The target is the bacterial phosphocarrier protein HPr.

Target sequence: MTRKPHAQQPANGHAVVKDLTIVNRFGIHARPAALFVRTASQFACDIEVEKNGSTVSAKSIMGLLTLEGSQGSVIRIRARGADAKEAVAALQELIEKKFYED

Starting nanobody, numbered sequentially like the target: QVQLQQSGGGLVQAGGSLRLSCAASGRTASKLFIGWFRQAPGKEREFVGGINWNGGSITYADSVRGRFTISRDDAKATVYLQMNSLKPEDTAVYYCATDNPDVTSDDVHANLIWGQGTQVTVSS

Co-folded model of the target and the binder:
Amino acid sequence: MTRKPHAQQPANGHAVVKDLTIVNRFGIHARPAALFVRTASQFACDIEVEKNGSTVSAKSIMGLLTLEGSQGSVIRIRARGADAKEAVAALQELIEKKFYED
Amino acid sequence: QVQLQQSGGGLVQAGGSLRLSCAASGRTASKLFIGWFRQAPGKEREFVGGINWNGGSITYADSVRGRFTISRDDAKATVYLQMNSLKPEDTAVYYCATDNPDVTSDDVHANLIWGQGTQVTVSS
Repeated sequence: MTRKPHAQQPANGHAVVKDLTIVNRFGIHARPAALFVRTASQFACDIEVEKNGSTVSAKSIMGLLTLEGSQGSVIRIRARGADAKEAVAALQELIEKKFYED
Repeated sequence: QVQLQQSGGGLVQAGGSLRLSCAASGRTASKLFIGWFRQAPGKEREFVGGINWNGGSITYADSVRGRFTISRDDAKATVYLQMNSLKPEDTAVYYCATDNPDVTSDDVHANLIWGQGTQVTVSS
């Protein structure tokens, strides 16, 4: 049984949490949002993105668009599950590479 | 599955107002993030604004902030776009959209379920 009530929630289960700054010029508009969702969807873990008290799934395009992730804003990524570290690392790299936008 | 039916739209003079409606039907119609996009001739669809299913988060594109208001009626599973102080630049086909959980693609349009579109024309 891979799911343990105790081990998954308080310790990660430990949530992998990372604050990342959006650095691409136009922020999370439709194309970056689609790339973010595609990247996040490669992982089984639950991934949430928070900004200014609003929390949305990293696997929802509409959620990401409503978050207003403009250049310079800080988002918090919170991932829970066995592949959480890998998921956060992948999303960090995507952001650092400016969503592959010129 | 989920279907989005739009209504409203039409021709209005600059400075006027219109209200668009987007009614959701299907299995989870009352728990959708629904947003509005628009597409002017020769341009890409652009995000206009959106509202989450719990009503706690409403977002607007800068070009419409202060002029457009998004609201929802949970009983009717309907989201509204109230457009005030309309300008000729607002002329476009307006679409409502929601996530398509069954598709993950780098094509943003394929990742969404779309309403049929409604023309808004603002004359000077």

None of these binders has been made or assayed, so every structure and every effect on binding is a prediction.

## Trial 1

How does the starting nanobody respond to F33H in CDR1 and G56R in CDR2?

Prediction: The variant is a better predicted binder and becomes the incumbent, which later trials build on until it is beaten. H33 lies against target M62 and G63, as the phenylalanine did, and R56 just reaches target S54. Binder S57 and T59 gain hydrogen bonds to the backbone of target T66 and E68, respectively, while CDR3 loses some packing. A better seated CDR2 may explain the gain, but neither substitution can be credited alone.

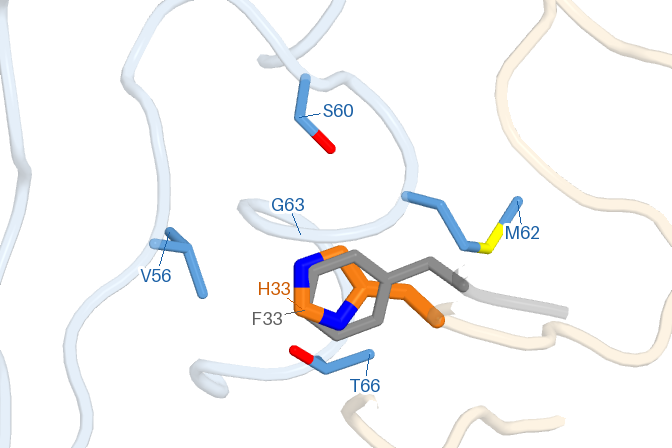
F33H beside target S60, M62 and G63, with the old side chain gray, the new one orange and target residues blue. In every panel, a dashed line is a polar contact in that particular model; the text goes by what most predictions agree on, which may be fewer bonds.

## Trial 2

What follows from H33Y in CDR1 together with T59V in CDR2?

Prediction: This is a much poorer predicted binder, and the incumbent stays. Y33 keeps the histidine's contacts and adds target V56. V59 still rests on target T66 and E68 but lacks the hydroxyl that bonded to their backbone, and binder N52 loses contact with target T66. The missing hydroxyl is a plausible cause, though the larger ring may contribute.

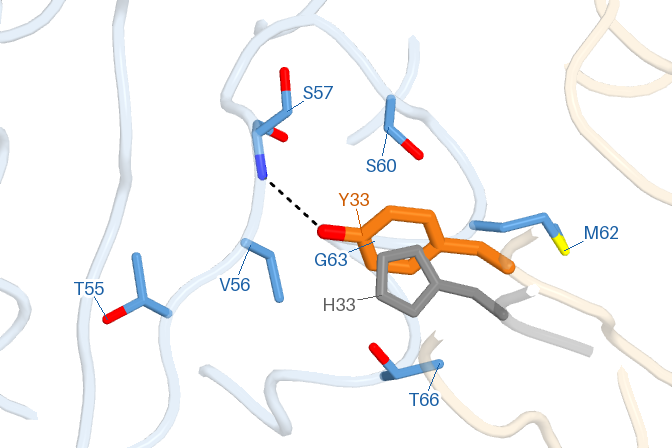
H33Y with target V56, M62 and G63.

## Trial 3

What is the effect of G35T, at the end of CDR1, with N111S in CDR3?

Prediction: The pair makes a far poorer predicted binder and is dropped. In the incumbent, G35 grazes target M62 and N111 leans on target I61. The variant cannot be placed reliably on HPr, so its contacts are unknown. Threonine could crowd the methionine, or serine could be too short to reach the isoleucine.

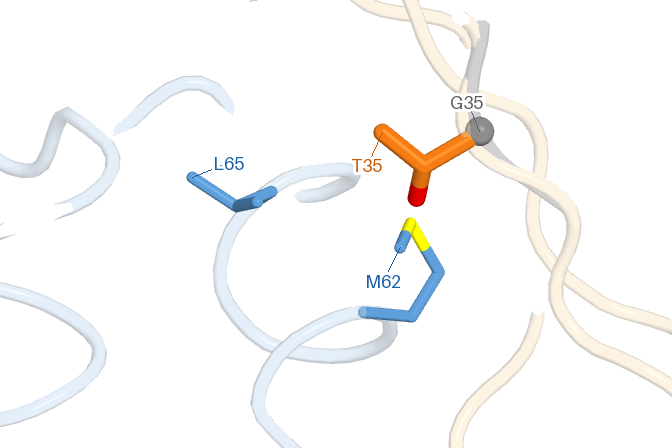
G35T near target M62 and L65, with the variant overlaid on the incumbent's pose.

## Trial 4

How does S57D/T59P, both in CDR2, compare with the incumbent?

Prediction: It is a poorer predicted binder and is not kept. D57 bonds to target S54, whereas the serine bonded to the backbone of target T66. P59 still touches target T66 and E68 but cannot donate hydrogen bonds to their backbone. Together the substitutions appear to loosen CDR2 from this stretch of HPr.

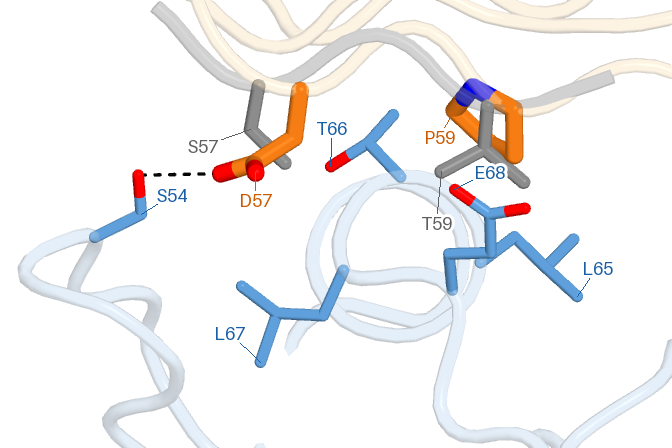
S57D/T59P with target S54, T66 and E68.

## Trial 5

What does G35T in CDR1 do by itself?

Prediction: Alone, it gives a much poorer predicted binder, and the incumbent stands. Again no trustworthy complex emerges, so G35T is enough to account for trial 3, leaving the effect of N111S unknown. Glycine, having no side chain, probably leaves room that target M62 needs.

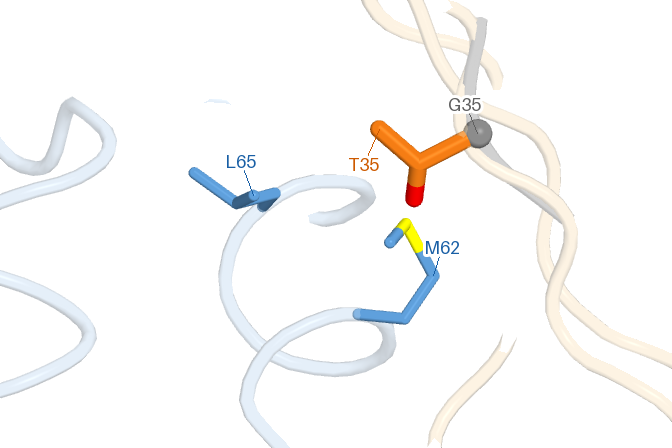
G35T near target M62 and L65, shown by superimposing the variant on the incumbent's pose.

## Trial 6

Where does R56H in CDR2, combined with L112A in CDR3, leave the design?

Prediction: A poorer predicted binder results, so neither is retained. H56 loses the arginine's light touch on target S54, and A112 only skims target M62, which the leucine pressed against. Binder A97 now meets that methionine, but CDR2 loses contacts with target T66 and E68. Thinner hydrophobic cover for the methionine may be part of the cost.

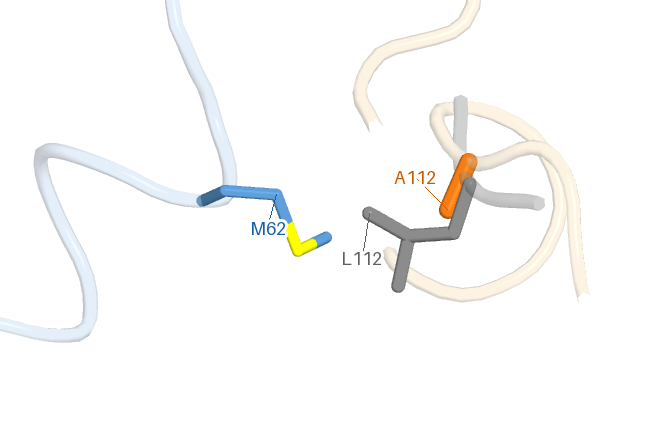
L112A beside target M62.

## Trial 7

What happens with S57Y in CDR2 and D99N in CDR3?

Prediction: The variant is a far poorer predicted binder and is set aside. No dependable pose is found. In the incumbent, D99 hydrogen-bonds to target S60 and the backbone of target I61 and M62. A carboxylate suits the exposed backbone NH groups at the start of a helix, and neutral asparagine should suit them less. Tyrosine could also disrupt the bond from binder S57 to target T66.

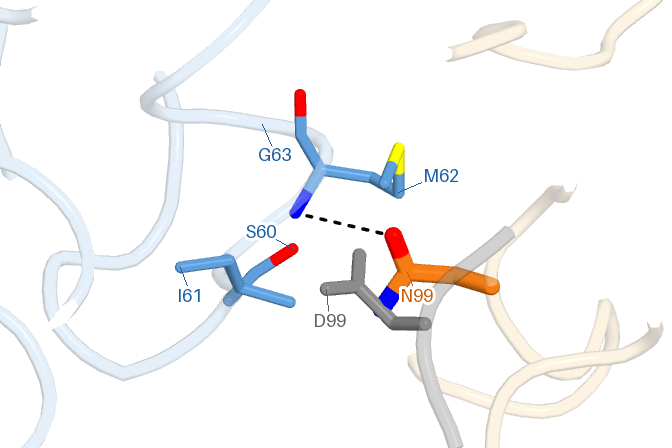
D99N with target S60, I61 and M62.

## Trial 8

How does the incumbent take I58V in CDR2 alongside D99G in CDR3?

Prediction: It becomes a poorer predicted binder, and the pair is discarded. Like the isoleucine, V58 is only marginally in contact with target T66 and E68. G99 gives up the aspartate's hydrogen bonds and merely brushes target I61 and M62, although binder T104 regains target R38. Losing the aspartate is the likelier cause.

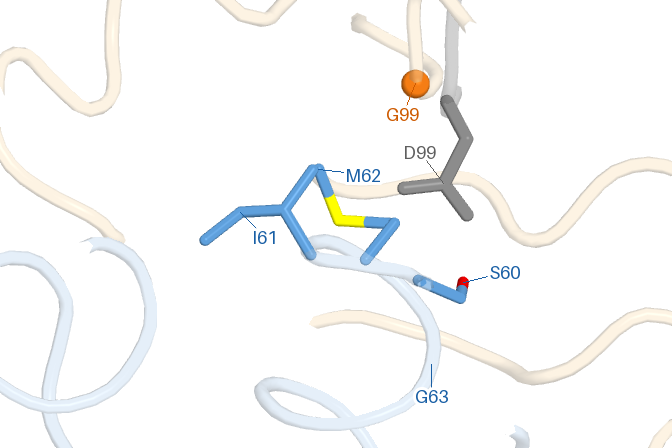
D99G with target S60, I61 and M62.

## Trial 9

What comes of I51H in CDR2 with L112V in CDR3?

Prediction: This too is a poorer predicted binder, leaving the incumbent in place. Binder position 51 hardly meets target T66 with either residue. V112 only grazes target I61 and M62, and CDR2 loses the same contacts as in trial 6. Both trials shorten L112, suggesting that its reach matters, though neither isolates it.

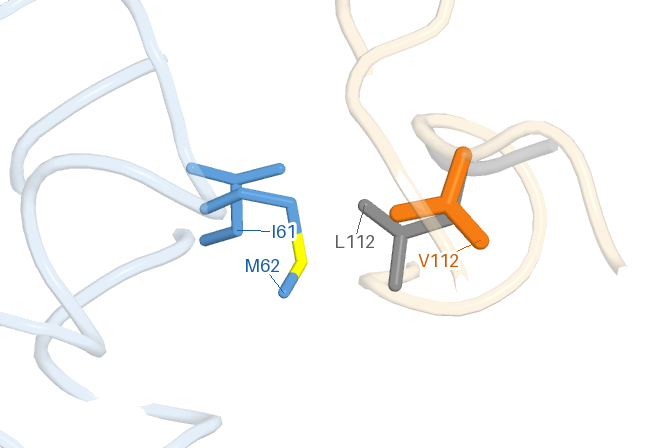
L112V beside target I61 and M62.

## Trial 10

How does the combination of N52L in CDR2 and D99Y in CDR3 fare?

Prediction: It is a much poorer predicted binder and goes no further. The complex is too uncertain to read contacts from. Previously N52 lay against target T66, and D99 bonded to target S60, I61 and M62. A bulky tyrosine is unlikely to fill the carboxylate's role, but this trial cannot separate the substitutions.

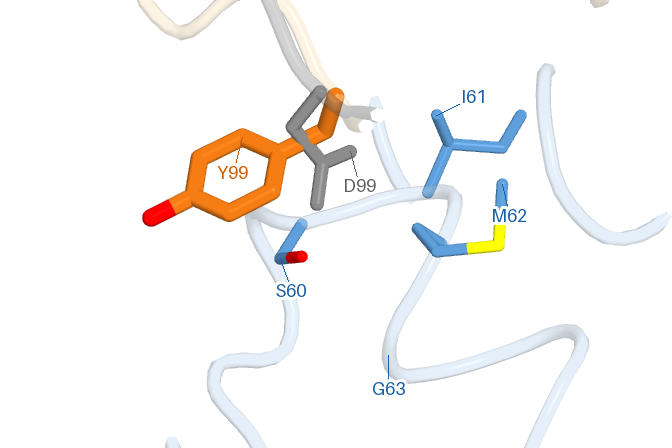
D99Y with target S60, I61 and M62.

## Trial 11

What changes with H33D in CDR1 and V108F in CDR3?

Prediction: The variant is about as good a predicted binder as the incumbent, which stays. D33 still touches target M62 and bonds to target S60 and the backbone of G63. F108 retains the valine's contacts with target A30 and I61 but exchanges A34 for L65. CDR2 gains some hydrogen bonds and loses others. The gains and losses may simply cancel.

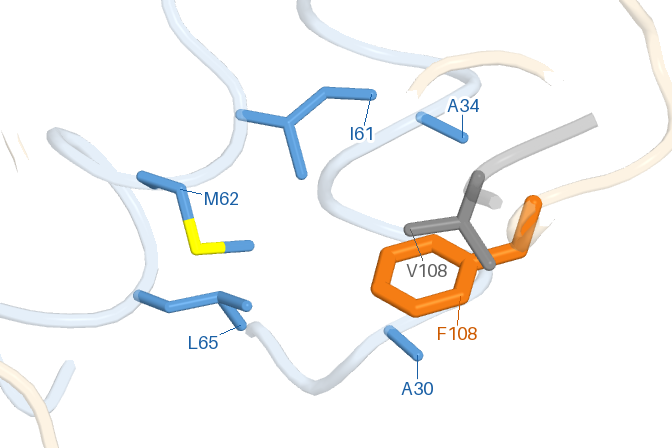
V108F among target A30, A34, I61 and L65.

## Trial 12

What does the CDR3 pair D99H/N111L do?

Prediction: It yields a far poorer predicted binder and is rejected. The variant has no convincing placement on HPr. Leucine might seem a fair partner for target I61, which N111 touches, but histidine removes the carboxylate that bonds to target S60, I61 and M62. Every variant lacking D99 has lost ground, always with a second substitution present.

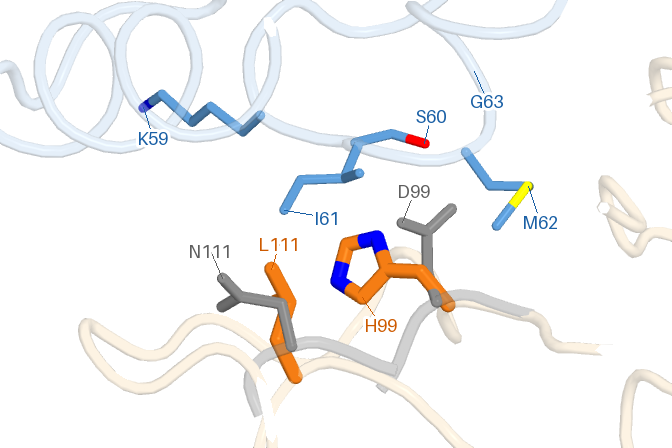
D99H/N111L near target S60, I61 and M62, with the variant overlaid on the incumbent's pose.

## Trial 13

What is the result of G35A in CDR1 plus T59Y in CDR2?

Prediction: The result is a much poorer predicted binder, and the incumbent remains. Its binding geometry is unresolved. Even alanine may crowd target M62 where glycine fitted, while tyrosine probably cannot reproduce the bonds from binder T59 to the backbone of target T66 and E68. Either substitution could be responsible.

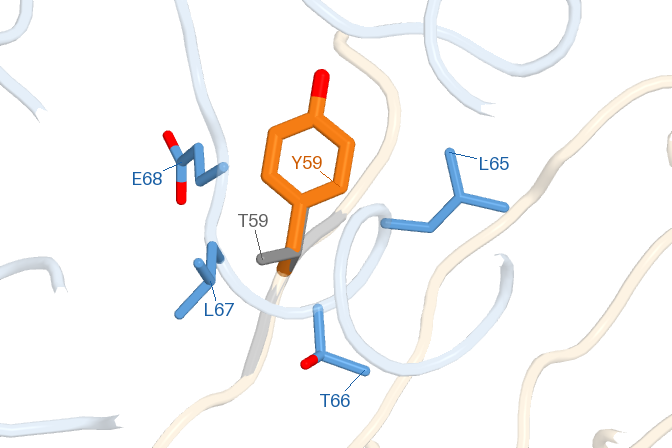
T59Y near target T66 and E68, with the variant superimposed on the incumbent's pose.

## Trial 14

How does A97F, at the base of CDR3, affect the design?

Prediction: This single substitution makes a far poorer predicted binder and is not adopted. A97 sits just within reach of target M62, and with phenylalanine there the complex cannot be modelled with confidence. An aromatic ring often pairs well with methionine, but here there seems to be no room for one.

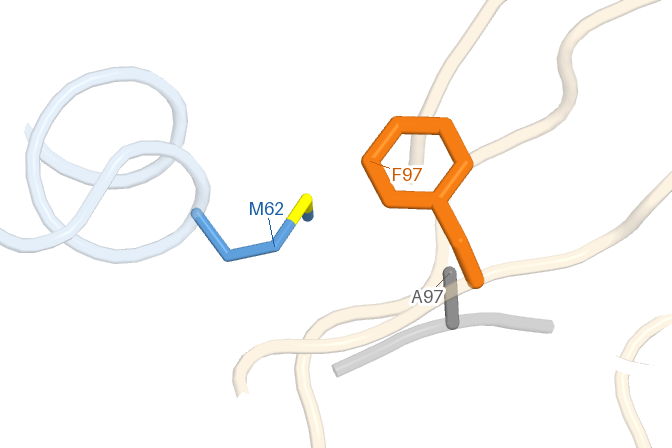
A97F beside target M62.

## Trial 15

What about I51R in CDR2 with V108P in CDR3?

Prediction: The variant is a better predicted binder and takes over as incumbent. R51, like the isoleucine, scarcely touches target T66. P108 keeps the valine's contacts with target A30 and A34 but releases I61. Binder L112 now reaches that isoleucine, T104 meets target R38, and N52 bonds to target S54. Proline may steady CDR3 in a useful shape, although the arginine could equally contribute.

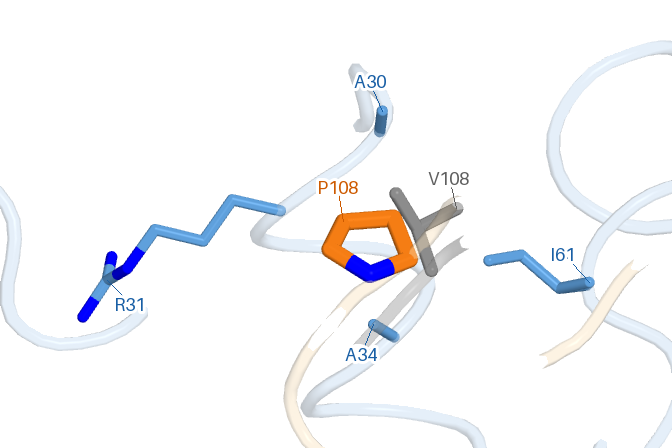
V108P with target A30, A34 and I61.

## Trial 16

What does D106L in CDR3 do to the new incumbent?

Prediction: It is neither a clearly better nor a clearly poorer predicted binder, so D106 stays. Leucine gives up the salt bridge with target R38 but lies against that arginine and target L35, while binder P108 gains target R31. The added packing plausibly offsets the lost charge pair.

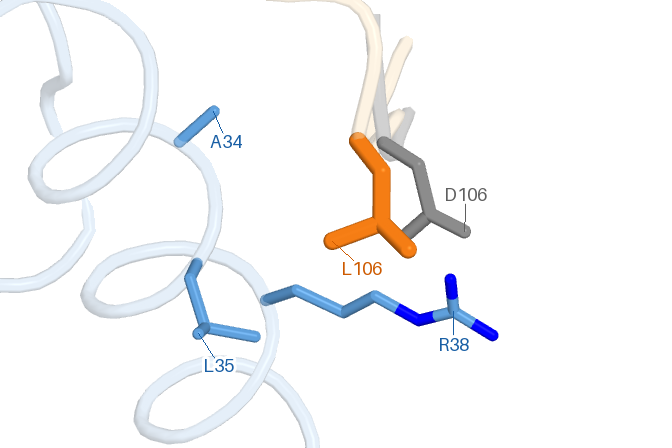
D106L with target L35 and R38.

## Trial 17

What does N52L in CDR2 do without a second substitution?

Prediction: It gives a better predicted binder, the next incumbent. Leucine forfeits the asparagine's hydrogen bond to target S54 but nestles against target V56 as well as T66, whose methyl groups should suit it. The backbone of binder R56 now bonds to target S54, and binder T59 trades its bond to the target T66 backbone for one to E68. This points to D99Y as the problem in trial 10, although the incumbent has changed since then.

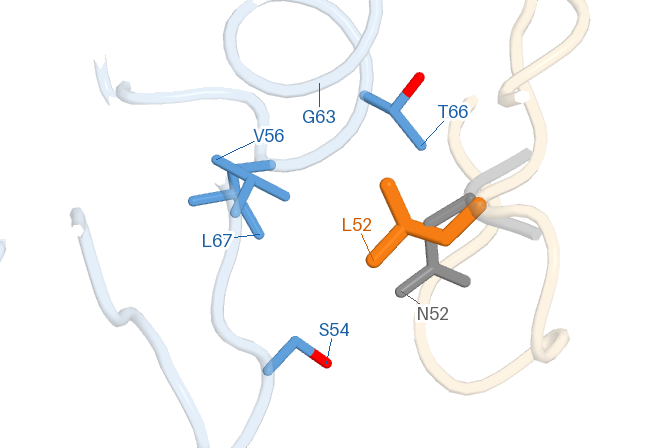
N52L with target S54, V56 and T66.

## Trial 18

How does the design respond to T98D in CDR3?

Prediction: The variant is a much poorer predicted binder, and the incumbent holds. Either residue makes only slight contact with target M62. Farther away, binder R56 loses its bonds to target G53 and S54, and binder T59 switches from target E68 back to the T66 backbone. The local contacts do not explain so large a drop; a new charge beside binder D99 may disturb the loop.

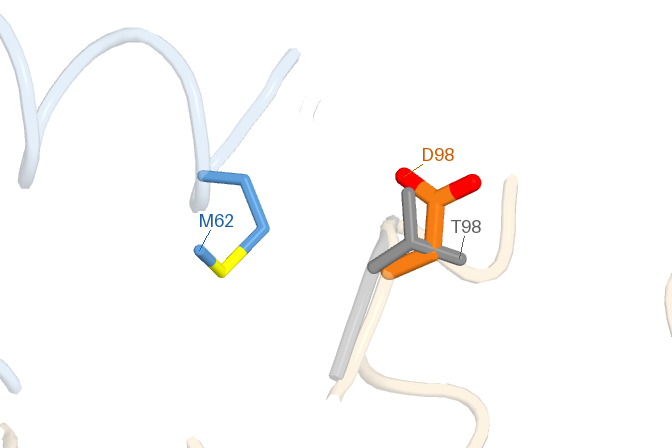
T98D near target M62.

## What HPr wants from a binder

The best design comes from trial 17. It carries F33H/I51R/N52L/G56R/V108P and is a far better predicted binder than the starting nanobody.

Final sequence: QVQLQQSGGGLVQAGGSLRLSCAASGRTASKLHIGWFRQAPGKEREFVGGRLWNGRSITYADSVRGRFTISRDDAKATVYLQMNSLKPEDTAVYYCATDNPDVTSDDPHANLIWGQGTQVTVSS

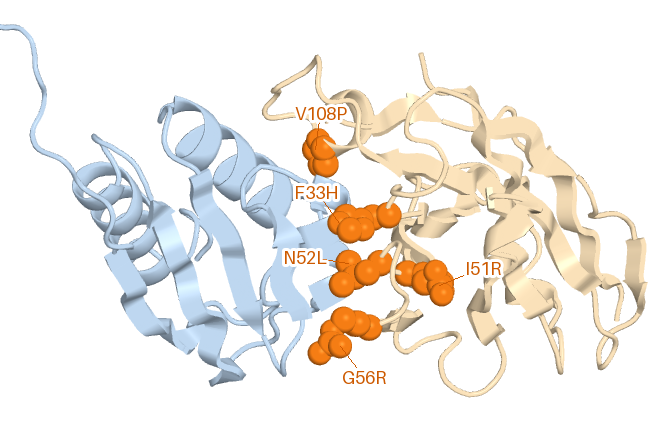
The whole final complex, with HPr pale blue, the nanobody pale orange and side chains that differ from the start as orange spheres.

The predictions favor an interface built around the target helix that begins at I61. Binder D99 supplies a carboxylate for target S60 and the neighboring backbone, while H33, F37 and L112 surround target M62, and F47 covers target L65. Keeping the aspartate and the full-length leucine is favored, though both were only replaced in paired substitutions. Close to the methionine, binder G35 and A97 are best left small.

In CDR2, the predictions favor hydrophobic L52 against target V56 and T66, with the small hydroxyl residues S57 and T59 bonding to target T66 and E68. Binder R56 bonds to target G53 and S54, and framework R65 forms a salt bridge with target E68. H33, R51, R56 and P108 arrived in pairs, so their individual worth is uncertain.

The edge at target A30, A34 and R38 appears more tolerant: binder position 108 accommodates several nonpolar residues, and 106 takes aspartate or leucine. The clearest things to avoid, each predicted to be costly on its own, are threonine at binder position 35, phenylalanine at 97 and aspartate at 98.